Shaping a nanobody to fit ribonuclease VapC

This site on ribonuclease VapC, from a Nitrososphaerota archaeon, posed a problem of mixed chemistry. Aromatic and aliphatic side chains on its helices lay near aspartates, lysines and an arginine, so a binder had to cover greasy surface without stranding charged groups away from water. The binder was a 122-residue nanobody.

Target sequence (possibly one domain of the protein): MKIFIDTSVLSDLKLPEVADEMVKRRLGADEFYLSAITHFQVLWGYSSAGLSAEKYERLLEVTEMGIAPVTRLDSEEAARMKPKRGDLLDALIAACVKRHDANIWTSDKDFLKFLPKARTRLV

Starting nanobody: QVQLQESGGGLVQPGGSLRLSCSASGSLSGIFVVGWYRQALGKQRELVANIFFGLDINYIDSVKGRFTISRDNAKNMVYLQMNSLKPEDTAVYFCNAKALSKGLSPGPPDYWGQGTQVTVSS

This is the structural model for those sequences.
């Protein structure tokens, strides 16, 4: 199964409980991803603060996190979701998750506006 | 949307310790930086420590080795353990959180607590 990590959960990836679960799921052939939008949000946060993203990039390498591109199909699907101005990025992320037939791990209940409960793990 | 409440300040002798706590409530999605700032009388507010995406922990030089920032995500708490306190650490300490924009809104909003006084005096 493909699992997308939202920015709200990224801070938890080094926690022993979360790290252990990720390892167990990879042994079961699960794959972990960030959308390209999520990746942009993190890098933009670092650049806006004038900080190096080196530790973040290393975490991606160590955890073997994939970066899923956002496509024209994702834009079209996100537009059909009719997101409000405050939800535009979430709709694009949700469209990417849906196209991959994936689940998302997030603490952001707003993803339930765009994805079924069965695809959304609220952590 | 986000409410921050500090506690744990007080009066302490040089060399003493305090642990500051910050309780976060409200809409916490998108919070990517949590941290502590301080403002001494007559000075500008300055960063003390922050946690960036839970990955990078930053301290100003004057507190390195003495202060430790941490968080408890299950309780939505941020802590600042302050050891080997010096008179120059006397200030109002503020909890801060920053959130990423999820849409066409202006840049990330800052959320601030009301502050807690720390006084280190002989």
């Amino acid at each position: 199964m493909k699992i997308f990590i939202d920015t709200s959960v990224l801070s938890d990836l080094k926690l022993p409980e979360v790290a252990d679960e990720m390892v167990k799921r990879r042994l079961g052939a699960d794959e972990f991803y960030l959308s390209a939008i999520t990746h942009f949000q993190v890098l933009w946060g670092y650049s806006s603060a004038g900080l190096s993203a080196e530790k973040y990039e290393r975490l991606l390498e160590v955890t073997e996190m994939g970066i899923a591109p956002v496509t024209r199909l994702d834009s079209e699907e996100a537009a059909r979701m009719k997101p409000k101005r405050g939800d535009l990025l979430d709709a694009l992320i949700a469209a990417c998750v849906k196209r991959h037939d994936a689940n998302i791990w997030t603490s952001d209940k707003d993803f339930l506006k765009f994805l079924p409960k069965a695809r959304t793990r609220l952590v | 949307q986000v409410q921050l409440q500090e506690s744990g300040g007080g009066l302490v002798q040089p060399g003493g310790s305090l642990r500051l706590s910050c309780s976060a409530s409200g809409s916490l999605s998108g919070i990517f930086v949590v941290g502590w700032y301080r403002q001494a009388l007559g000075k500008q507010r300055e960063l003390v420590a922050n946690i960036f995406f839970g990955l990078d922990i930053n301290y100003i030089d004057s507190v390195k080795g003495r202060f430790t920032i941490s968080r408890d995500n299950a309780k939505n708490m941020v802590y600042l353990q302050m050891n080997s306190l010096k008179p120059e650490d006397t200030a109002v300490y503020f909890c801060n959180a920053k959130a990423l924009s999820k849409g066409l809104s202006p840049g990330p909003p800052d959320y601030w607590g009301q502050g807690t006084q720390v006084t280190v005096s002989s």

Numbering runs sequentially along each chain, with no antibody scheme. All structures and effects were computed, and none was measured by experiment.

In the starting model, the binder's CDR2 loop lay against the target's Val42, Tyr46 and nearby leucines, CDR1 touched Gly45 and Asp108, and CDR3 reached from Trp44 to the stretch between Arg85 and Asp90. Every mutation below was in the binder, and each variant was built on and compared with the best design so far, called the template.

The first variant changed aspartate 56 to threonine in CDR2, and was predicted to bind more strongly than the starting design. Asp56 had hydrogen-bonded to the target's Tyr46 and packed against both it and Lys55. Threonine kept both interactions with Tyr46 but lost Lys55, while the binder's Asn58 picked up target Leu51. A small neutral hydroxyl side chain probably made the same bond at a lower desolvation cost than a carboxylate. This became the template.

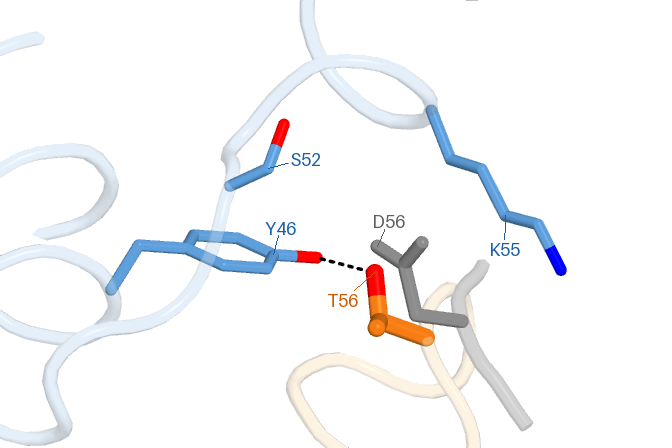
Aspartate 56 to threonine beside target Tyr46, Ser52 and Lys55, with the old side chain gray, the new one orange and the target's residues blue. Each close-up shows one of several predicted models, with close polar atoms joined by dashes; the discussion ignores those that don't recur across predictions.

The variant with valine 33 to asparagine in CDR1 and phenylalanine 52 to valine in CDR2 bound more tightly than the template in the prediction. Val52 kept the ring's contacts with target Tyr46 and Leu51 but gave up Ala49, which Asn33, unlike its predecessor, just brushed. The binder's Phe53 gained target Leu10, and its Leu55 lost Lys14. Position 52 evidently did not need a ring, though the gain could not be assigned to either mutation. Both were carried forward.

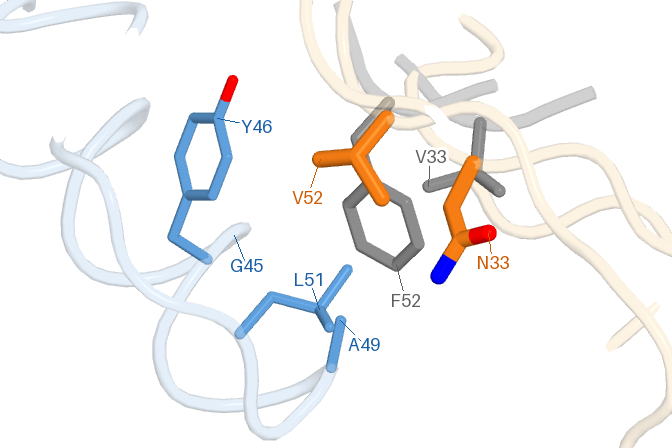
Phenylalanine 52 to valine and valine 33 to asparagine, with target Tyr46, Ala49 and Leu51.

With the template as the baseline, glycine 30 to arginine, threonine 56 to leucine and serine 105 to asparagine sharply lowered predicted affinity. No reliable bound structure emerged. In the template, Gly30's backbone had hydrogen-bonded to target Asp12, and Ser105 had only skimmed Arg85 and Gly86. Leucine could not supply Thr56's hydrogen bond to Tyr46, and arginine added considerable bulk, but the cause remained unresolved. The template stayed.

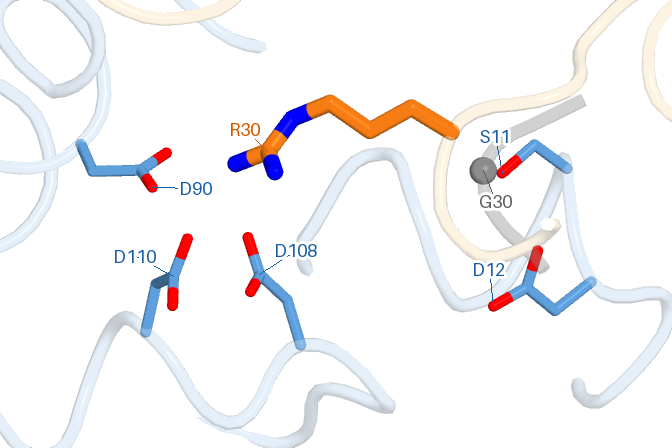
Glycine 30 to arginine, laid onto the earlier design's pose, near target Asp12, Asp90, Asp108 and Asp110.

The binder was next altered by glycine 30 to histidine and serine 105 to aspartate, and its modelled grip tightened. His30 packed against target Asp108 in place of the backbone bond to Asp12, while Asp105 stayed at the fringe of Arg85 and Gly86. The binder's Ser29 and Leu55 regained target Asp108 and Lys14, respectively. A polar ring beside an acid and a negative charge near an arginine were both plausible benefits. The pair entered the template.

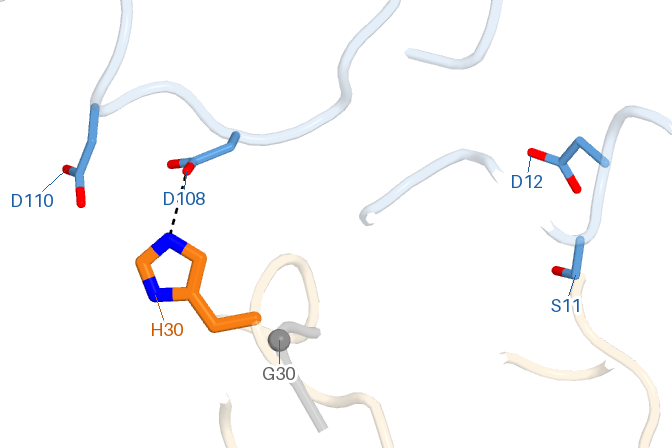
Glycine 30 to histidine, with target Ser11, Asp12, Asp108 and Asp110.

With phenylalanine 32 to glutamine and asparagine 58 to isoleucine, the binder was expected to grip the target worse. Phe32 had rested on target Gly45, which glutamine hardly reached, while Ile58 met Leu51 just as asparagine had. Glycine leaves helix backbone exposed, and a flat ring probably covered it better. New contacts from the binder's Ser101 to target Gln41 and Trp44 did not compensate, and the variant was dropped.

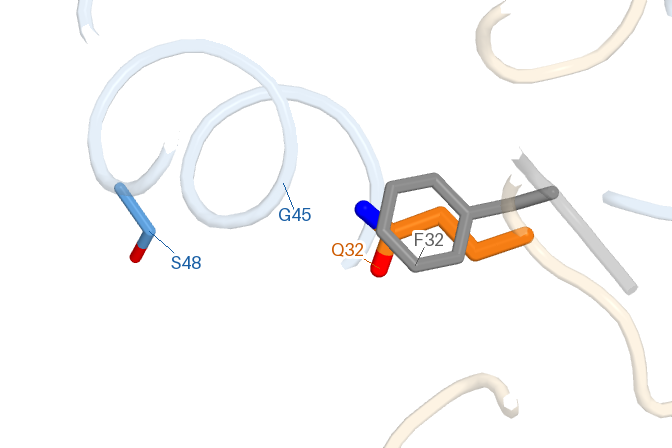
Phenylalanine 32 to glutamine, beside target Gly45 and Ser48.

The short version for serine 29 to arginine with leucine 55 to tyrosine: likely much worse binding. The complex could not be modelled with confidence. Ser29 had sat against target Asp108, and Leu55 among Lys14, Tyr56 and Leu59. Both replacements were larger, so crowding at either spot may have outweighed any attraction between arginine and the acid. Neither was kept.

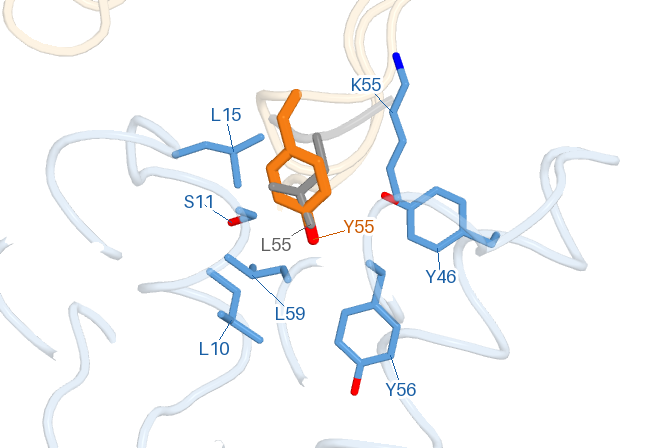
Leucine 55 to tyrosine, among target Leu10, Tyr46, Tyr56 and Leu59.

A variant carrying phenylalanine 53 to tyrosine and glycine 103 to alanine was predicted to bind far more weakly than the template. Tyr53 still lay on target Val42, Gly45 and Tyr46, but traded packing on Thr7 for a hydrogen bond to the Gln41 backbone. In CDR3, Ala103 pressed on target Arg85, which glycine had only grazed, and neighboring Leu104 lost its backbone bond to that arginine. Burying a hydroxyl or restricting the loop could each have been costly. The template was unchanged.

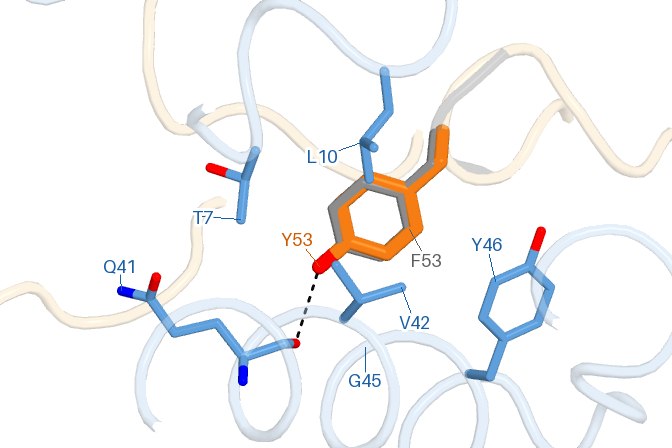
Phenylalanine 53 to tyrosine, with target Thr7, Gln41, Val42, Gly45 and Tyr46.

The variant combining leucine 28 to threonine, isoleucine 31 to valine and glycine 107 to aspartate had tighter computed binding. None of these positions touched the target consistently, before or after. The binder's Phe32 gained target Trp44, perhaps through a shift in loop shape, but direct contacts did not explain the result. All three mutations were carried forward.

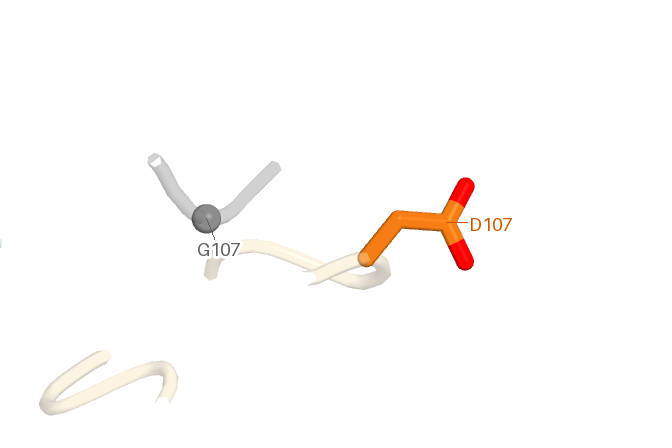
Glycine 107 to aspartate, with the old binder laid onto the new pose and no target residue close enough to draw.

Relative to that template, serine 29 to histidine, glycine 54 to histidine and threonine 56 to glutamine greatly lowered expected affinity. No trustworthy docked arrangement was found. Each mutation enlarged a small residue close to the target: Ser29 by Asp108, Gly54 grazing Ser11, and Thr56 bonded to Tyr46. Lack of room was a reasonable guess, and the set was discarded.

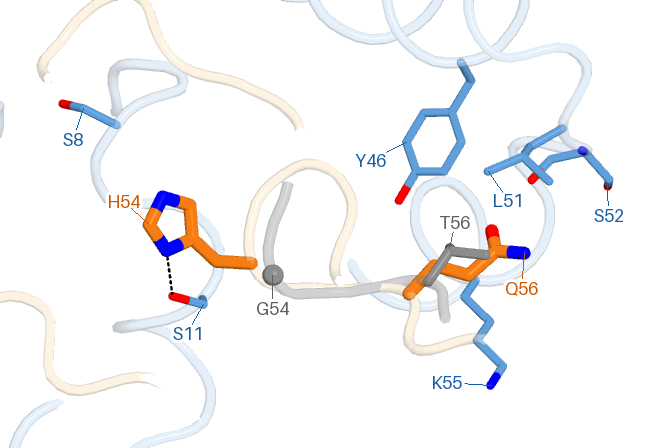
Threonine 56 to glutamine and glycine 54 to histidine, near target Ser8, Ser11, Tyr46 and Lys55.

When the binder was altered by asparagine 33 to isoleucine and aspartate 107 to glycine, its predicted grip loosened considerably. Ile33 only brushed target Ala49, as asparagine had, and position 107 remained out of contact. Elsewhere, the binder's Phe32 lost target Trp44 while Ser101 gained it, and framework Asn73 lost a hydrogen bond to target Ser11. The effect appeared indirect, and the template stood.

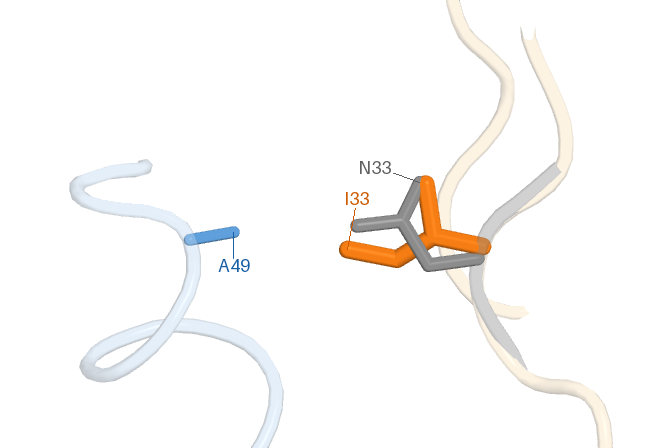
Asparagine 33 to isoleucine, beside target Ala49.

With asparagine 33 to glycine and asparagine 50 to glutamate, the modelled binder gripped the target worse. Gly33 lost the faint contact with target Ala49, while Glu50 packed on Leu51, which asparagine had scarcely touched. The binder's Phe32 came off target Trp44, and its Leu100 off Thr7. A carboxylate against leucine or a floppier CDR1 could have been responsible. Both mutations were left behind.

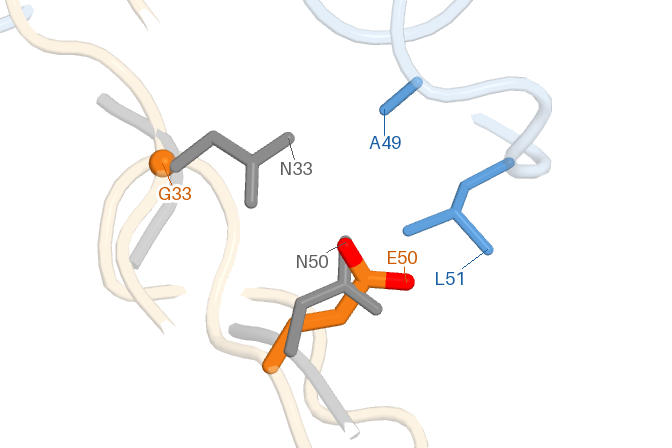
Asparagine 50 to glutamate and asparagine 33 to glycine, with target Ala49 and Leu51.

For phenylalanine 32 to leucine with proline 108 to methionine, the verdict was likely far worse binding. The model gave no dependable placement. The binder's Phe32 had covered target Trp44 and Gly45, and its Pro108 had also leaned on Trp44. Both replacements were hydrophobic, which suggested that ring shape or rigidity mattered here. The variant was set aside.

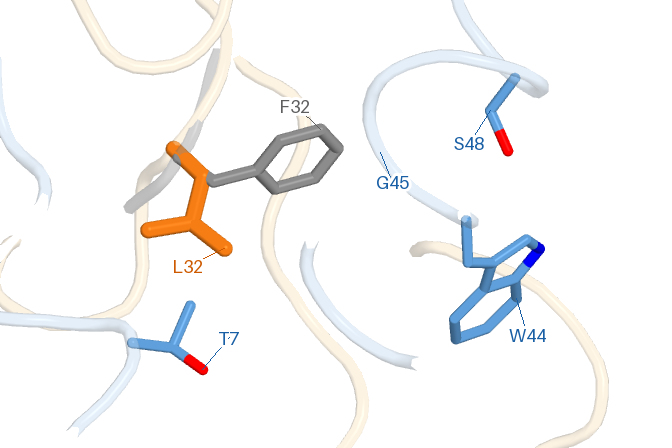
Phenylalanine 32 to leucine, with target Trp44, Gly45 and Ser48.

Evaluated together, leucine 55 to glutamine and serine 101 to alanine gave much weaker predicted binding. Gln55 made hydrogen bonds with target Leu10 and Lys14 and still touched Leu59, but lost Tyr56. Ala101's backbone bonded to target Gln41, which serine had barely met, while the binder's Asn73 let go of Ser11. The new polar bonds apparently did not pay for the lost hydrophobic fit. The template was retained.

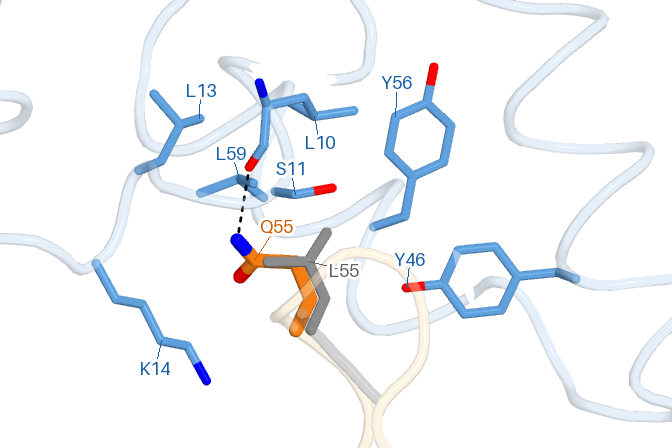
Leucine 55 to glutamine, among target Leu10, Lys14, Tyr56 and Leu59.

The variant with histidine 30 to aspartate, phenylalanine 32 to tyrosine and threonine 56 to lysine bound far less tightly in the calculation. Where histidine had packed on target Asp108, Asp30 brought a like charge close. Tyr32 kept Trp44 and Gly45. Lys56 touched target Tyr46 without threonine's hydrogen bond, although the binder's Val52 backbone gained one to it. Charge repulsion and the lost bond were the likelier culprits, and nothing was carried forward.

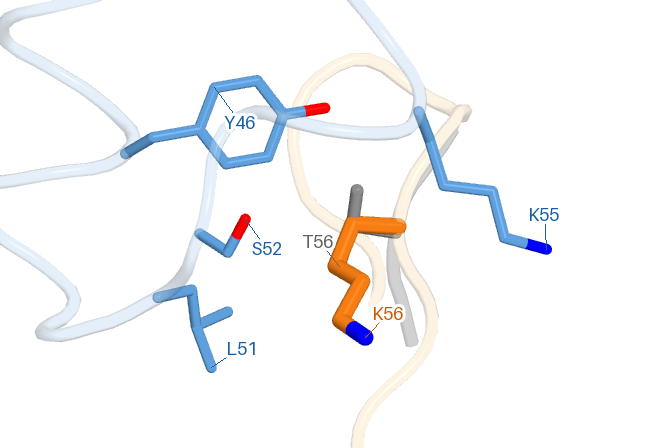
Threonine 56 to lysine, with target Tyr46, Leu51 and Lys55.

Against the template, valine 52 to leucine kept predicted affinity about at baseline. Leucine held target Tyr46 and Leu51 and also reached Ala49, as the original phenylalanine had. The extra reach seemed to add little, so valine stayed.

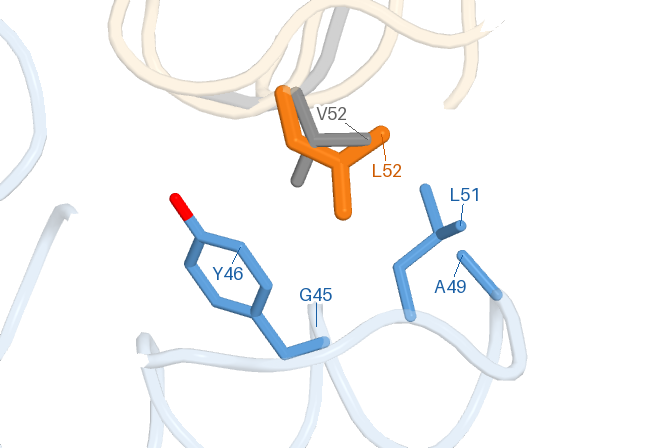
Valine 52 to leucine, with target Tyr46, Ala49 and Leu51.

The best design overall carried Thr28, His30, Val31, Asn33, Val52, Thr56, Asp105 and Asp107. It had a confidently modelled interface and was predicted to bind far better than the starting nanobody.

Final sequence: QVQLQESGGGLVQPGGSLRLSCSASGSTSHVFNVGWYRQALGKQRELVANIVFGLTINYIDSVKGRFTISRDNAKNMVYLQMNSLKPEDTAVYFCNAKALSKGLDPDPPDYWGQGTQVTVSS

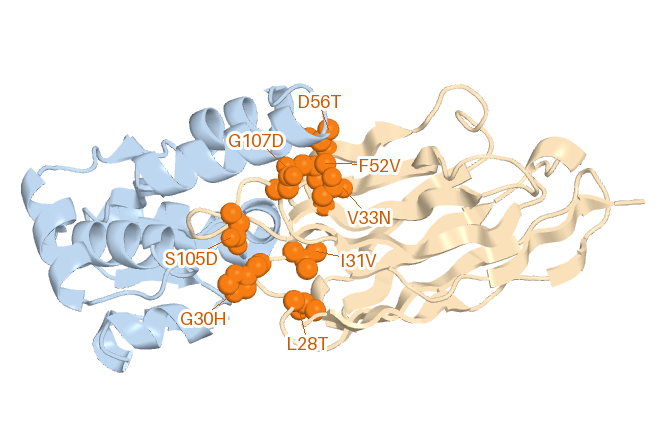
The whole final complex, with the target pale blue, the binder pale orange and the side chains that differ from the start as orange spheres.

The predictions favored a binder with closely fitted hydrophobic groups on the target's helices: Phe32 and Pro108 against Trp44, Phe53 over Val42, Gly45 and Tyr46, valine or leucine at 52 by Leu51, Leu55 against Tyr56 and Leu59, and Leu100 by Thr7 and Gln41. Position 56 did best with a small neutral hydrogen-bonding partner for Tyr46, the only gain traced to a single mutation.

On the polar side, the favored design placed Ser29 and His30 beside target Asp108, and Asn73 on Ser11. Its Lys102, never varied, formed salt bridges with target Asp90 and Asp108 and backbone bonds with Leu88 and Leu89, while Leu104 packed on Arg85 and Leu88. Asn33 and Asp107 were worth keeping despite little or no contact. With the caveat that these were tested only in combinations, the predictions argued against larger side chains at 29, 54 and 56, added polarity at 53 or 55, loss of the ring at 32, and an acid facing the target's Asp108.